# Substitutions in a minibinder against a Hyphomicrobium DUF3806 protein

The target was a DUF3806 domain-containing protein from an unclassified Hyphomicrobium, and the sequence used may represent only one domain. Its site was mostly helical, a patch of leucine, valine and tyrosine side chains bordered by polar and charged residues.

Target sequence: MTEDDPRLALIRGNAALVVDELGPISGLDPFDYGPEAVAWVDGYIERQRLRMDDPEAVSSLVSVLGSYLGEAVIKAAGGAWDVHARDEIGIRFENGDWCFPFSKVAKQFACGTADSGESILSFYNVSIGYIAGGAAADAAAGRSSGDV

Starting minibinder, 64 residues: MSALEILREVLREEGYDPSDEEYWKVIIFILYTLGLNPKELSEEELRRIFRELLRKYGDRFRRR

Predicted structure:
């Protein structure tokens, strides 16, 4: 994915929109791309999915919130937006592994967190542990790095 | 008429491309962030709110 791709500008604009519009109502200072804000957005998804029943409206929120989640993962664990097979946009890490923030947000809207453990906060934390420091943490604790 | 059909009409009336889904996504995200429920609003109320949001966030939608 090239830096001139208009989809990157849309993704980055949508991520900034989340920060600008959710920040003032969150009670967090700051509201940024860190784990506290990701946790707040996790709760926001849980609240919205229980009152939303229009699939196109849900898809709109998935697109905006997935942009935010992907930017949060990149800032914390590295990687870059890229196009995977069948034109799916995801994050490609330096080790060649991928994650798919839009799909993760969509799963949480569809299923919630109770049955699958598939929350965006869990996804964010797993990505960090796997990429940024999993090997060092695993050596100290005797654990293997997990999938993201 | 659904809220998204109403939004498409308002987009057209205000001179935006109603087929460009990025306009929808932003406006819908803002609507739900404000705590509004389209089912609890009349069509007239939805049109007024959508016009206000488009005027407030309009610069974001001028992609040419």
């Amino acid at each position: 994915m090239t830096e001139d791709d208009p989809r990157l500008a849309l993704i980055r604009g949508n991520a900034a929109l989340v920060v600008d519009e959710l920040g003032p109502i969150s009670g967090l200072d700051p509201f940024d791309y860190g784990p506290e804000a990701v946790a707040w957005v996790d709760g926001y998804i849980e609240r919205q999915r229980l009152r939303m029943d229009d699939p196109e409206a849900v898809s709109s929120l998935v697109s905006v919130l997935g942009s935010y989640l992907g930017e949060a993962v990149i800032k914390a664990a590295g990687g870059a937006w890229d196009v995977h097979a069948r034109d799916e946009i995801g994050i490609r890490f330096e080790n060649g592994d991928w994650c798919f923030p839009f799909s993760k947000v969509a799963k949480q809207f569809a299923c919630g967190t109770a049955d699958s453990g598939e929350s965006i906060l869990s996804f964010y934390n797993v990505s960090i542990g796997y990429i940024a420091g999993g090997a060092a943490a695993d050596a100290a604790a005797g654990r293997s790095s997990g999938d993201v | 008429m659904s809220a998204l059909e109403i939004l498409r009409e308002v987009l057209r009336e205000e001179g935006y491309d109603p087929s460009d889904e990025e306009y929808w996504k932003v406006i819908i995200f803002i609507l739900y962030t404000l705590g509004l429920n389209p089912k609890e609003l009349s069509e007239e109320e939805l049109r007024r709110i959508f016009r206000e949001l488009l005027r407030k966030y309009g610069d974001r939608f001028r992609r040419r």

At the start, the binder's second helix lay across the site, setting F29, Y32 and T33 against the patch. Its first helix reached target E56, a loop met target R51 and D53, and its third helix touched target G13, L17 and E21.

All structures and outcomes here were computed, with each verdict drawn from a model's assessment of the interface and none from an experiment. Each mutant was built on and compared with the best design so far, called the template.

## F61L

The F61L mutant was more likely to bind, by the model, and became the template. Neither side chain at this third-helix position made steady contact with the target. Elsewhere, binder R60 gained a salt bridge to target D20, and binder R64 gained packing against target L10 and a hydrogen bond to N14. The smaller residue may have let the binder's C-terminal end settle differently.

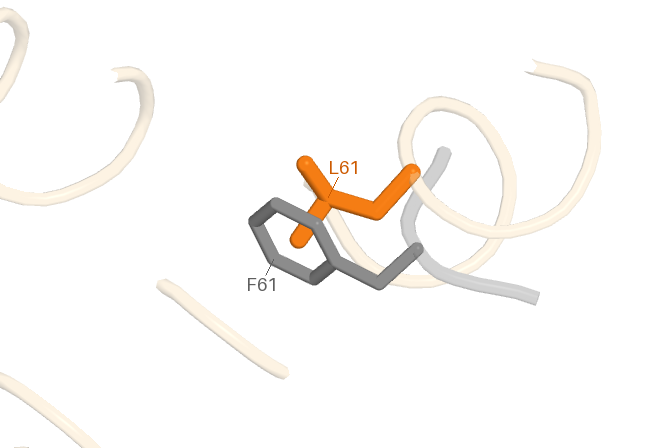
Binder F61L, with no target residue near enough to draw; close-ups show the old side chain in gray, the new in orange and target residues in blue. Throughout, dashed lines are the polar contacts of just the one model drawn; a bond that most other predictions lack is treated as absent in the text.

## I28F

I28F lowered the predicted likelihood of binding and was dropped. In the second helix, phenylalanine rested against target A57 and S60 just as isoleucine had. The ring found no new partner, and the contacts did not explain the loss.

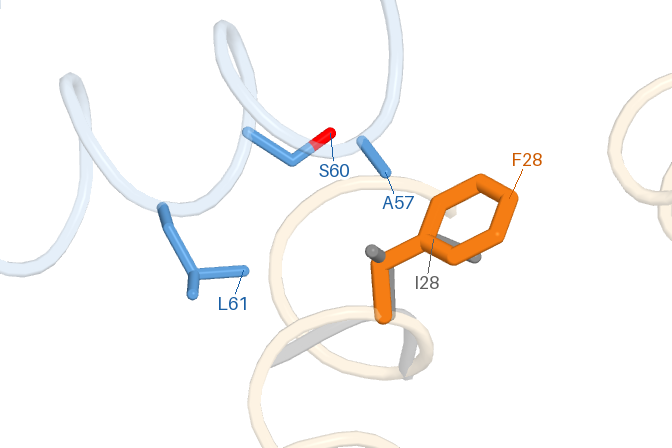
Binder I28F beside target A57, S60 and L61.

## R60K

With R60K, the model found binding about as likely as before, and the template kept arginine. Lysine preserved the salt bridge from the third helix to target D20 but gave up packing against target L17. In this template, that packing appeared dispensable.

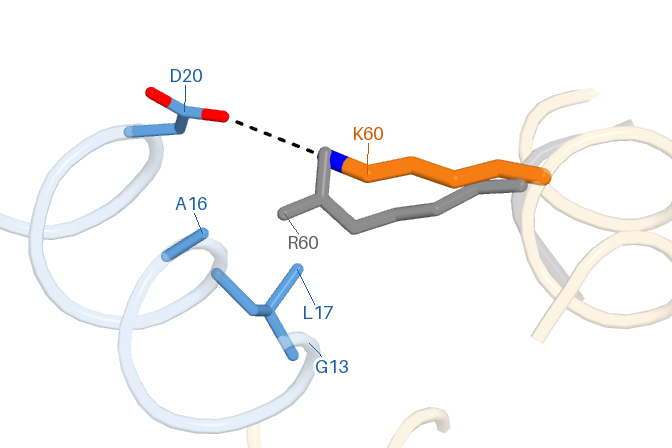
Binder R60K with target G13, A16, L17 and D20.

## F29A

F29A made binding far less likely in the model and was discarded. The phenylalanine had projected from the second helix into a pocket lined by target L17, V18, E21, L22, Y44, L61 and V64. The alanine mutant could not be placed reliably on the target. A methyl group presumably left most of this largely hydrophobic pocket empty.

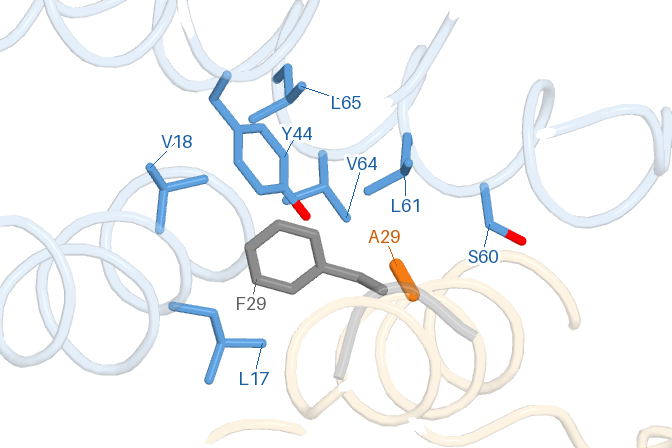
Binder F29A among target L17, V18, Y44, L61 and V64.

## E22D + F29L + I30V

The mutant E22D + F29L + I30V was far less likely to bind, by the model, and the template stood. Along the second helix, E22 had touched target L10, F29 had filled the pocket and I30 had leaned on target E21. No dependable arrangement emerged for the mutant. Leucine may have been a poor replacement for a broad, flat ring, but all three side chains shrank together, so none could be blamed alone.

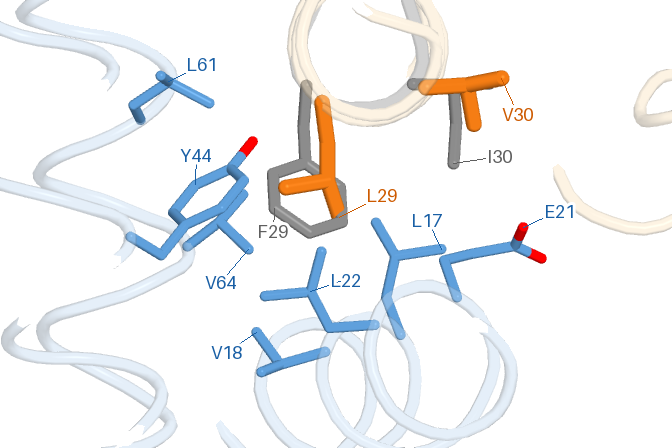
Binder F29L and I30V near target L17, E21, L22, Y44 and L61.

## L4K + K25L + I28L

Combining L4K + K25L + I28L sharply reduced the modelled chance of binding, and none was kept. Binder L4, in the first helix, had lain against target E56. In the second helix, K25 had touched target S60 and hydrogen-bonded to S63, while I28 had covered target A57 and S60. The mutant's position on the target was uncertain. Leucine cannot form lysine's side-chain hydrogen bond, which was one possible cause among several.

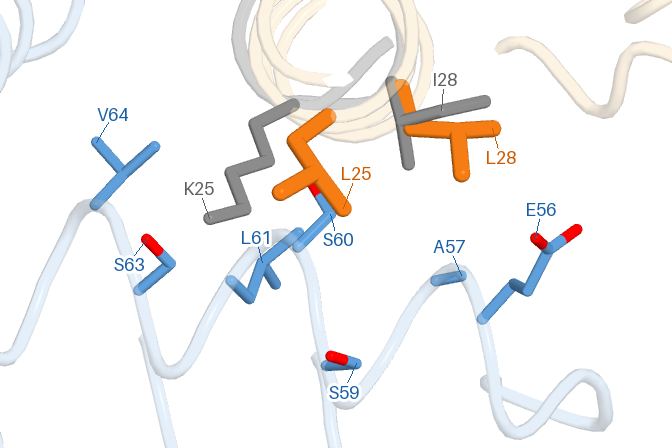
Binder K25L and I28L facing target A57, S60 and S63.

## I28F + Y57H + R64M

The model rated I28F + Y57H + R64M more likely to bind, and all three entered the template. F28 lay against target E56 instead of A57 and S60. H57, in the third helix, lost the tyrosine's hydrogen bond to target E21 and only grazed that residue. The terminal M64 brushed target L10, without the arginine's hydrogen bond to N14.

Other contacts shifted too. Binder W24 reached target E56, and binder K25 and F29 gained backbone hydrogen bonds to target S60. Meanwhile, F29 lost contact with target Y44, and binder Y32 lost its backbone hydrogen bonds to target Q48 and R51. Since I28F alone had been unfavorable, the gain probably depended on one or both of its companions, perhaps through a reseating of the second helix.

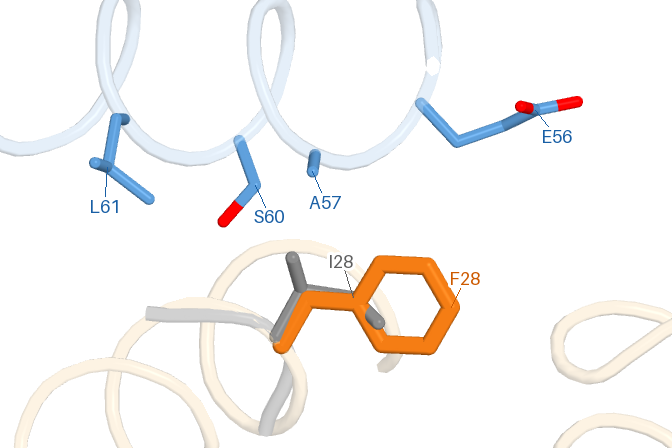
Binder I28F with target E56, A57, S60 and L61.

## L4A + F29Y + R60F

Predicted binding became far less likely with L4A + F29Y + R60F, which was set aside. The model gave no trustworthy complex. In the template, L4 had touched target E56 and F29 had occupied the pocket, while R60 had engaged the target's G13 backbone, L17 and D20. Burying a tyrosine hydroxyl among hydrocarbon side chains could have been costly, although that effect was not isolated.

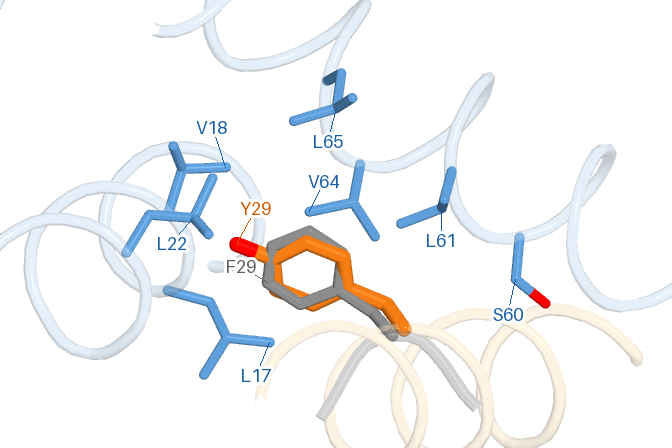
Binder F29Y among target L17, V18, L22, L61, V64 and L65.

## E22N + F28E + K39R

E22N + F28E + K39R left the design less likely to bind, by the model, so the template was unchanged. N22 stayed against target L10 and added a hydrogen bond to N14. E28 touched target A57 and hydrogen-bonded to S60, but brought its negative charge near target D54. In the loop, R39 scarcely reached target D53, with which lysine had formed a salt bridge.

Binder F29 regained target Y44, while binder L4 and W24 lost target E56. Charge repulsion and the missing salt bridge plausibly outweighed the new contacts.

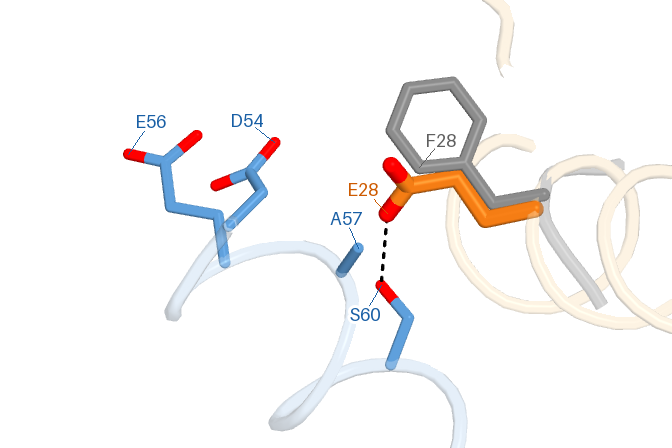
Binder F28E near target D54, E56, A57 and S60.

## V26I

The V26I mutant had a lower computed likelihood of binding and was not retained. Both residues at this second-helix position pressed against target L17. Room for the extra carbon may have been limited, but the unchanged contact gave no clear explanation.

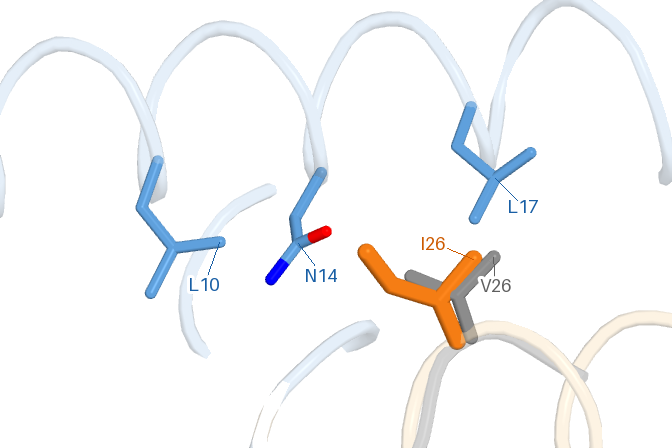
Binder V26I beside target L10, N14 and L17.

## Y32W + H57K + R60W

By the model, Y32W + H57K + R60W was far less likely to bind, and it went no further. W32, in the second helix, kept target R51 and M52 but exchanged target A57 for L61. K57 formed a salt bridge to target E21, which binder I30 also now touched. W60 rested against target G13, losing the arginine's hydrogen bond there, its L17 packing and its D20 salt bridge. Those losses or the bulk of the indole rings may have been responsible, and the new ion pair did not rescue the combination.

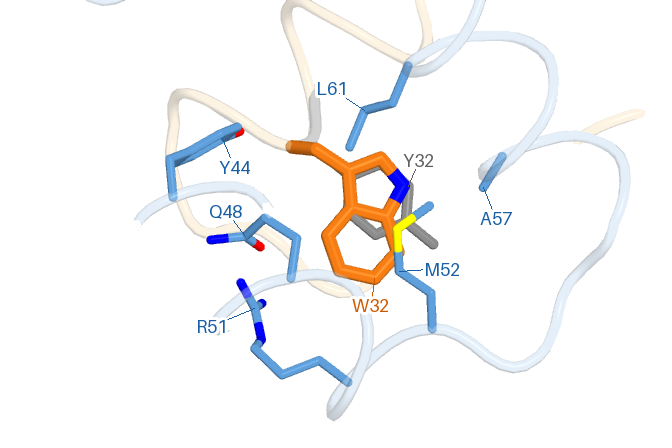
Binder Y32W with target Y44, Q48, R51, M52, A57 and L61.

## E22N + K25H + I30L

Together, E22N + K25H + I30L raised the predicted likelihood of binding and were carried forward. All three lay in the second helix. N22 retained contact with target L10. H25 stayed against target S60 and S63, with a hydrogen bond to S63 replacing a backbone one to S60. L30 touched target E21, whereas isoleucine had touched L17.

Binder F28 moved from target E56 onto A57 and S60, and binder W24 also left E56. F29 recovered target Y44 while losing its backbone bond to target S60. The helix may have fitted the site more closely, though no single substitution could be credited.

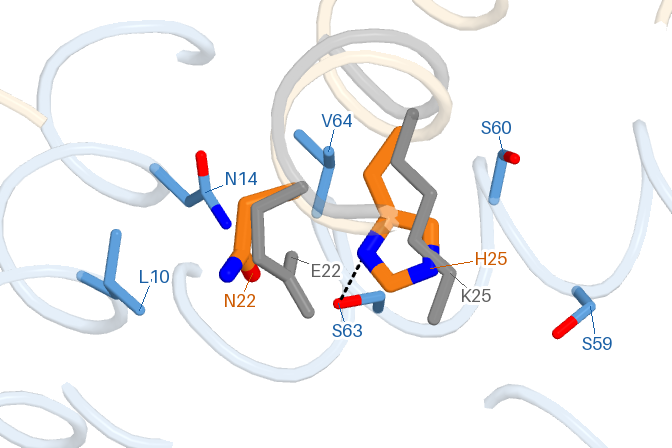
Binder K25H and E22N with target L10, N14, S60 and S63.

## R60K on the revised template

Here R60K made binding less likely, according to the model, and arginine stayed. Lysine again held the salt bridge to target D20, but lost both the L17 packing and the hydrogen bond to the target's G13 backbone. New contacts from binder N22 to target N14 and from binder M64 to target G13 did not compensate. The earlier template that tolerated lysine had no G13 bond to lose, which may explain the difference.

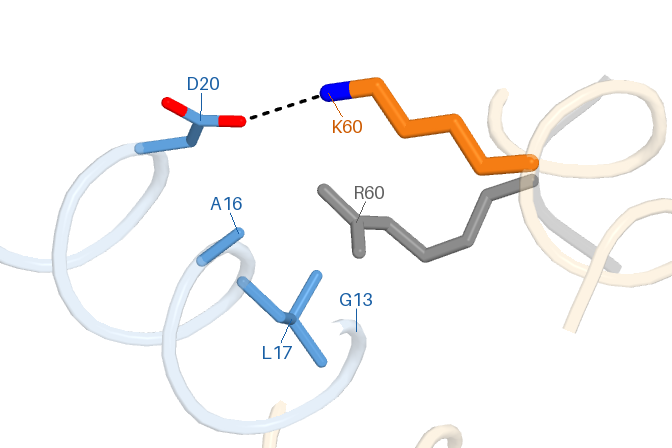
Binder R60K beside target G13, A16, L17 and D20.

## R60F

R60F left the modelled likelihood of binding essentially level, and the template was retained. Phenylalanine gave up the arginine's hydrogen bond and salt bridge but lay against target G13 and L17. Set beside the lysine result, this suggested that covering that stretch of target helix mattered more here than pairing with D20 alone.

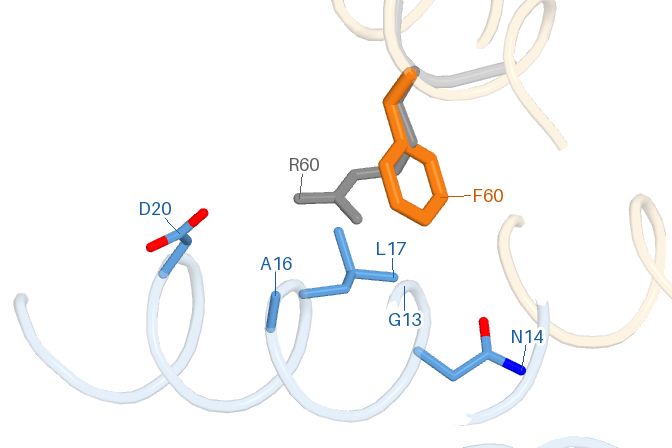
Binder R60F near target G13, N14, L17 and D20.

## F29M + L36F + R60I

The model judged F29M + L36F + R60I far less likely to bind, and it was discarded. It yielded no reliable bound structure. Flexible methionine replaced the ring in the pocket, phenylalanine replaced a loop leucine with a backbone hydrogen bond to target R51, and isoleucine removed the arginine's polar links to target G13 and D20. Loss of the F29 ring was a reasonable suspect, but the other substitutions could have contributed.

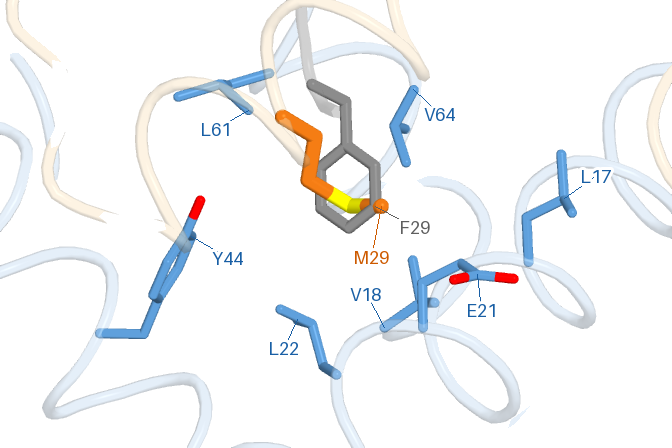
Binder F29M among target L17, V18, L22, Y44, L61 and V64.

## L4Y + L30P + R60V

With L4Y + L30P + R60V, the predicted chance of binding fell steeply, and the template remained. Binder L4 had touched target E56, L30 had touched target E21, and R60 had spanned target G13, L17 and D20. The mutant could not be positioned with confidence. Proline lacks a backbone amide hydrogen and may have distorted the second helix beside F29, although it was not tried alone.

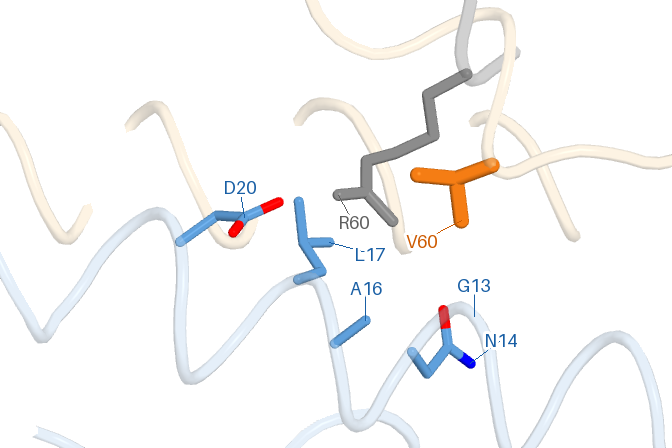
Binder R60V with target G13, N14, L17 and D20.

## The final design and the target's preferences

The best design was the E22N + K25H + I30L mutant, which also carried F61L and I28F + Y57H + R64M. By the model, it was far more likely to bind than the starting design, and its interface was predicted with confidence.

Final sequence: MSALEILREVLREEGYDPSDENYWHVIFFLLYTLGLNPKELSEEELRRIFRELLRKHGDRLRRM

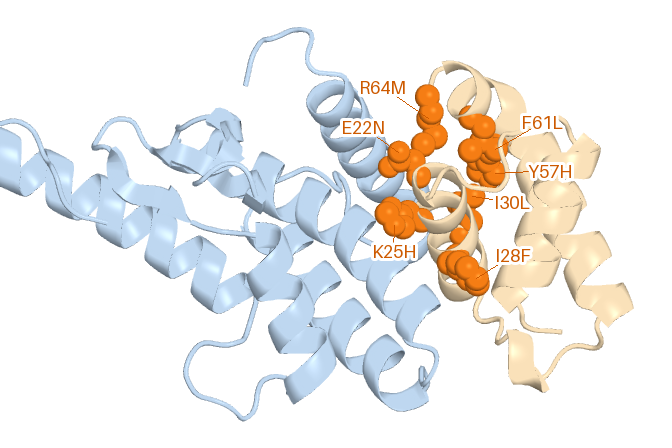
The final complex, with the target in pale blue, the binder in pale orange and side chains that differ from the start as orange spheres.

The predictions favored an intact second helix anchored by phenylalanine at binder position 29, in the pocket around target L17, L22, Y44, L61 and V64. Every mutant that replaced it fared far worse, although only alanine was tried alone. Beside this anchor, the favored binder kept Y32 against target R51 and M52, T33 hydrogen-bonded to target Y44, and valine rather than isoleucine at position 26.

Around that core, the model favored binder N22, H25 and L30 as a group, with the histidine hydrogen-bonding to target S63. It accepted F28 only in combination and preferred leucine at binder position 61, outside the steady contacts. Binder position 60 was ultimately best served by arginine or phenylalanine, each reaching both target G13 and L17.

On the weaker evidence of combined substitutions, the predictions argued against an acidic residue at binder position 28, loss of the K39 salt bridge to target D53, tryptophans at binder positions 32 and 60, and proline within the helix that carried the interface.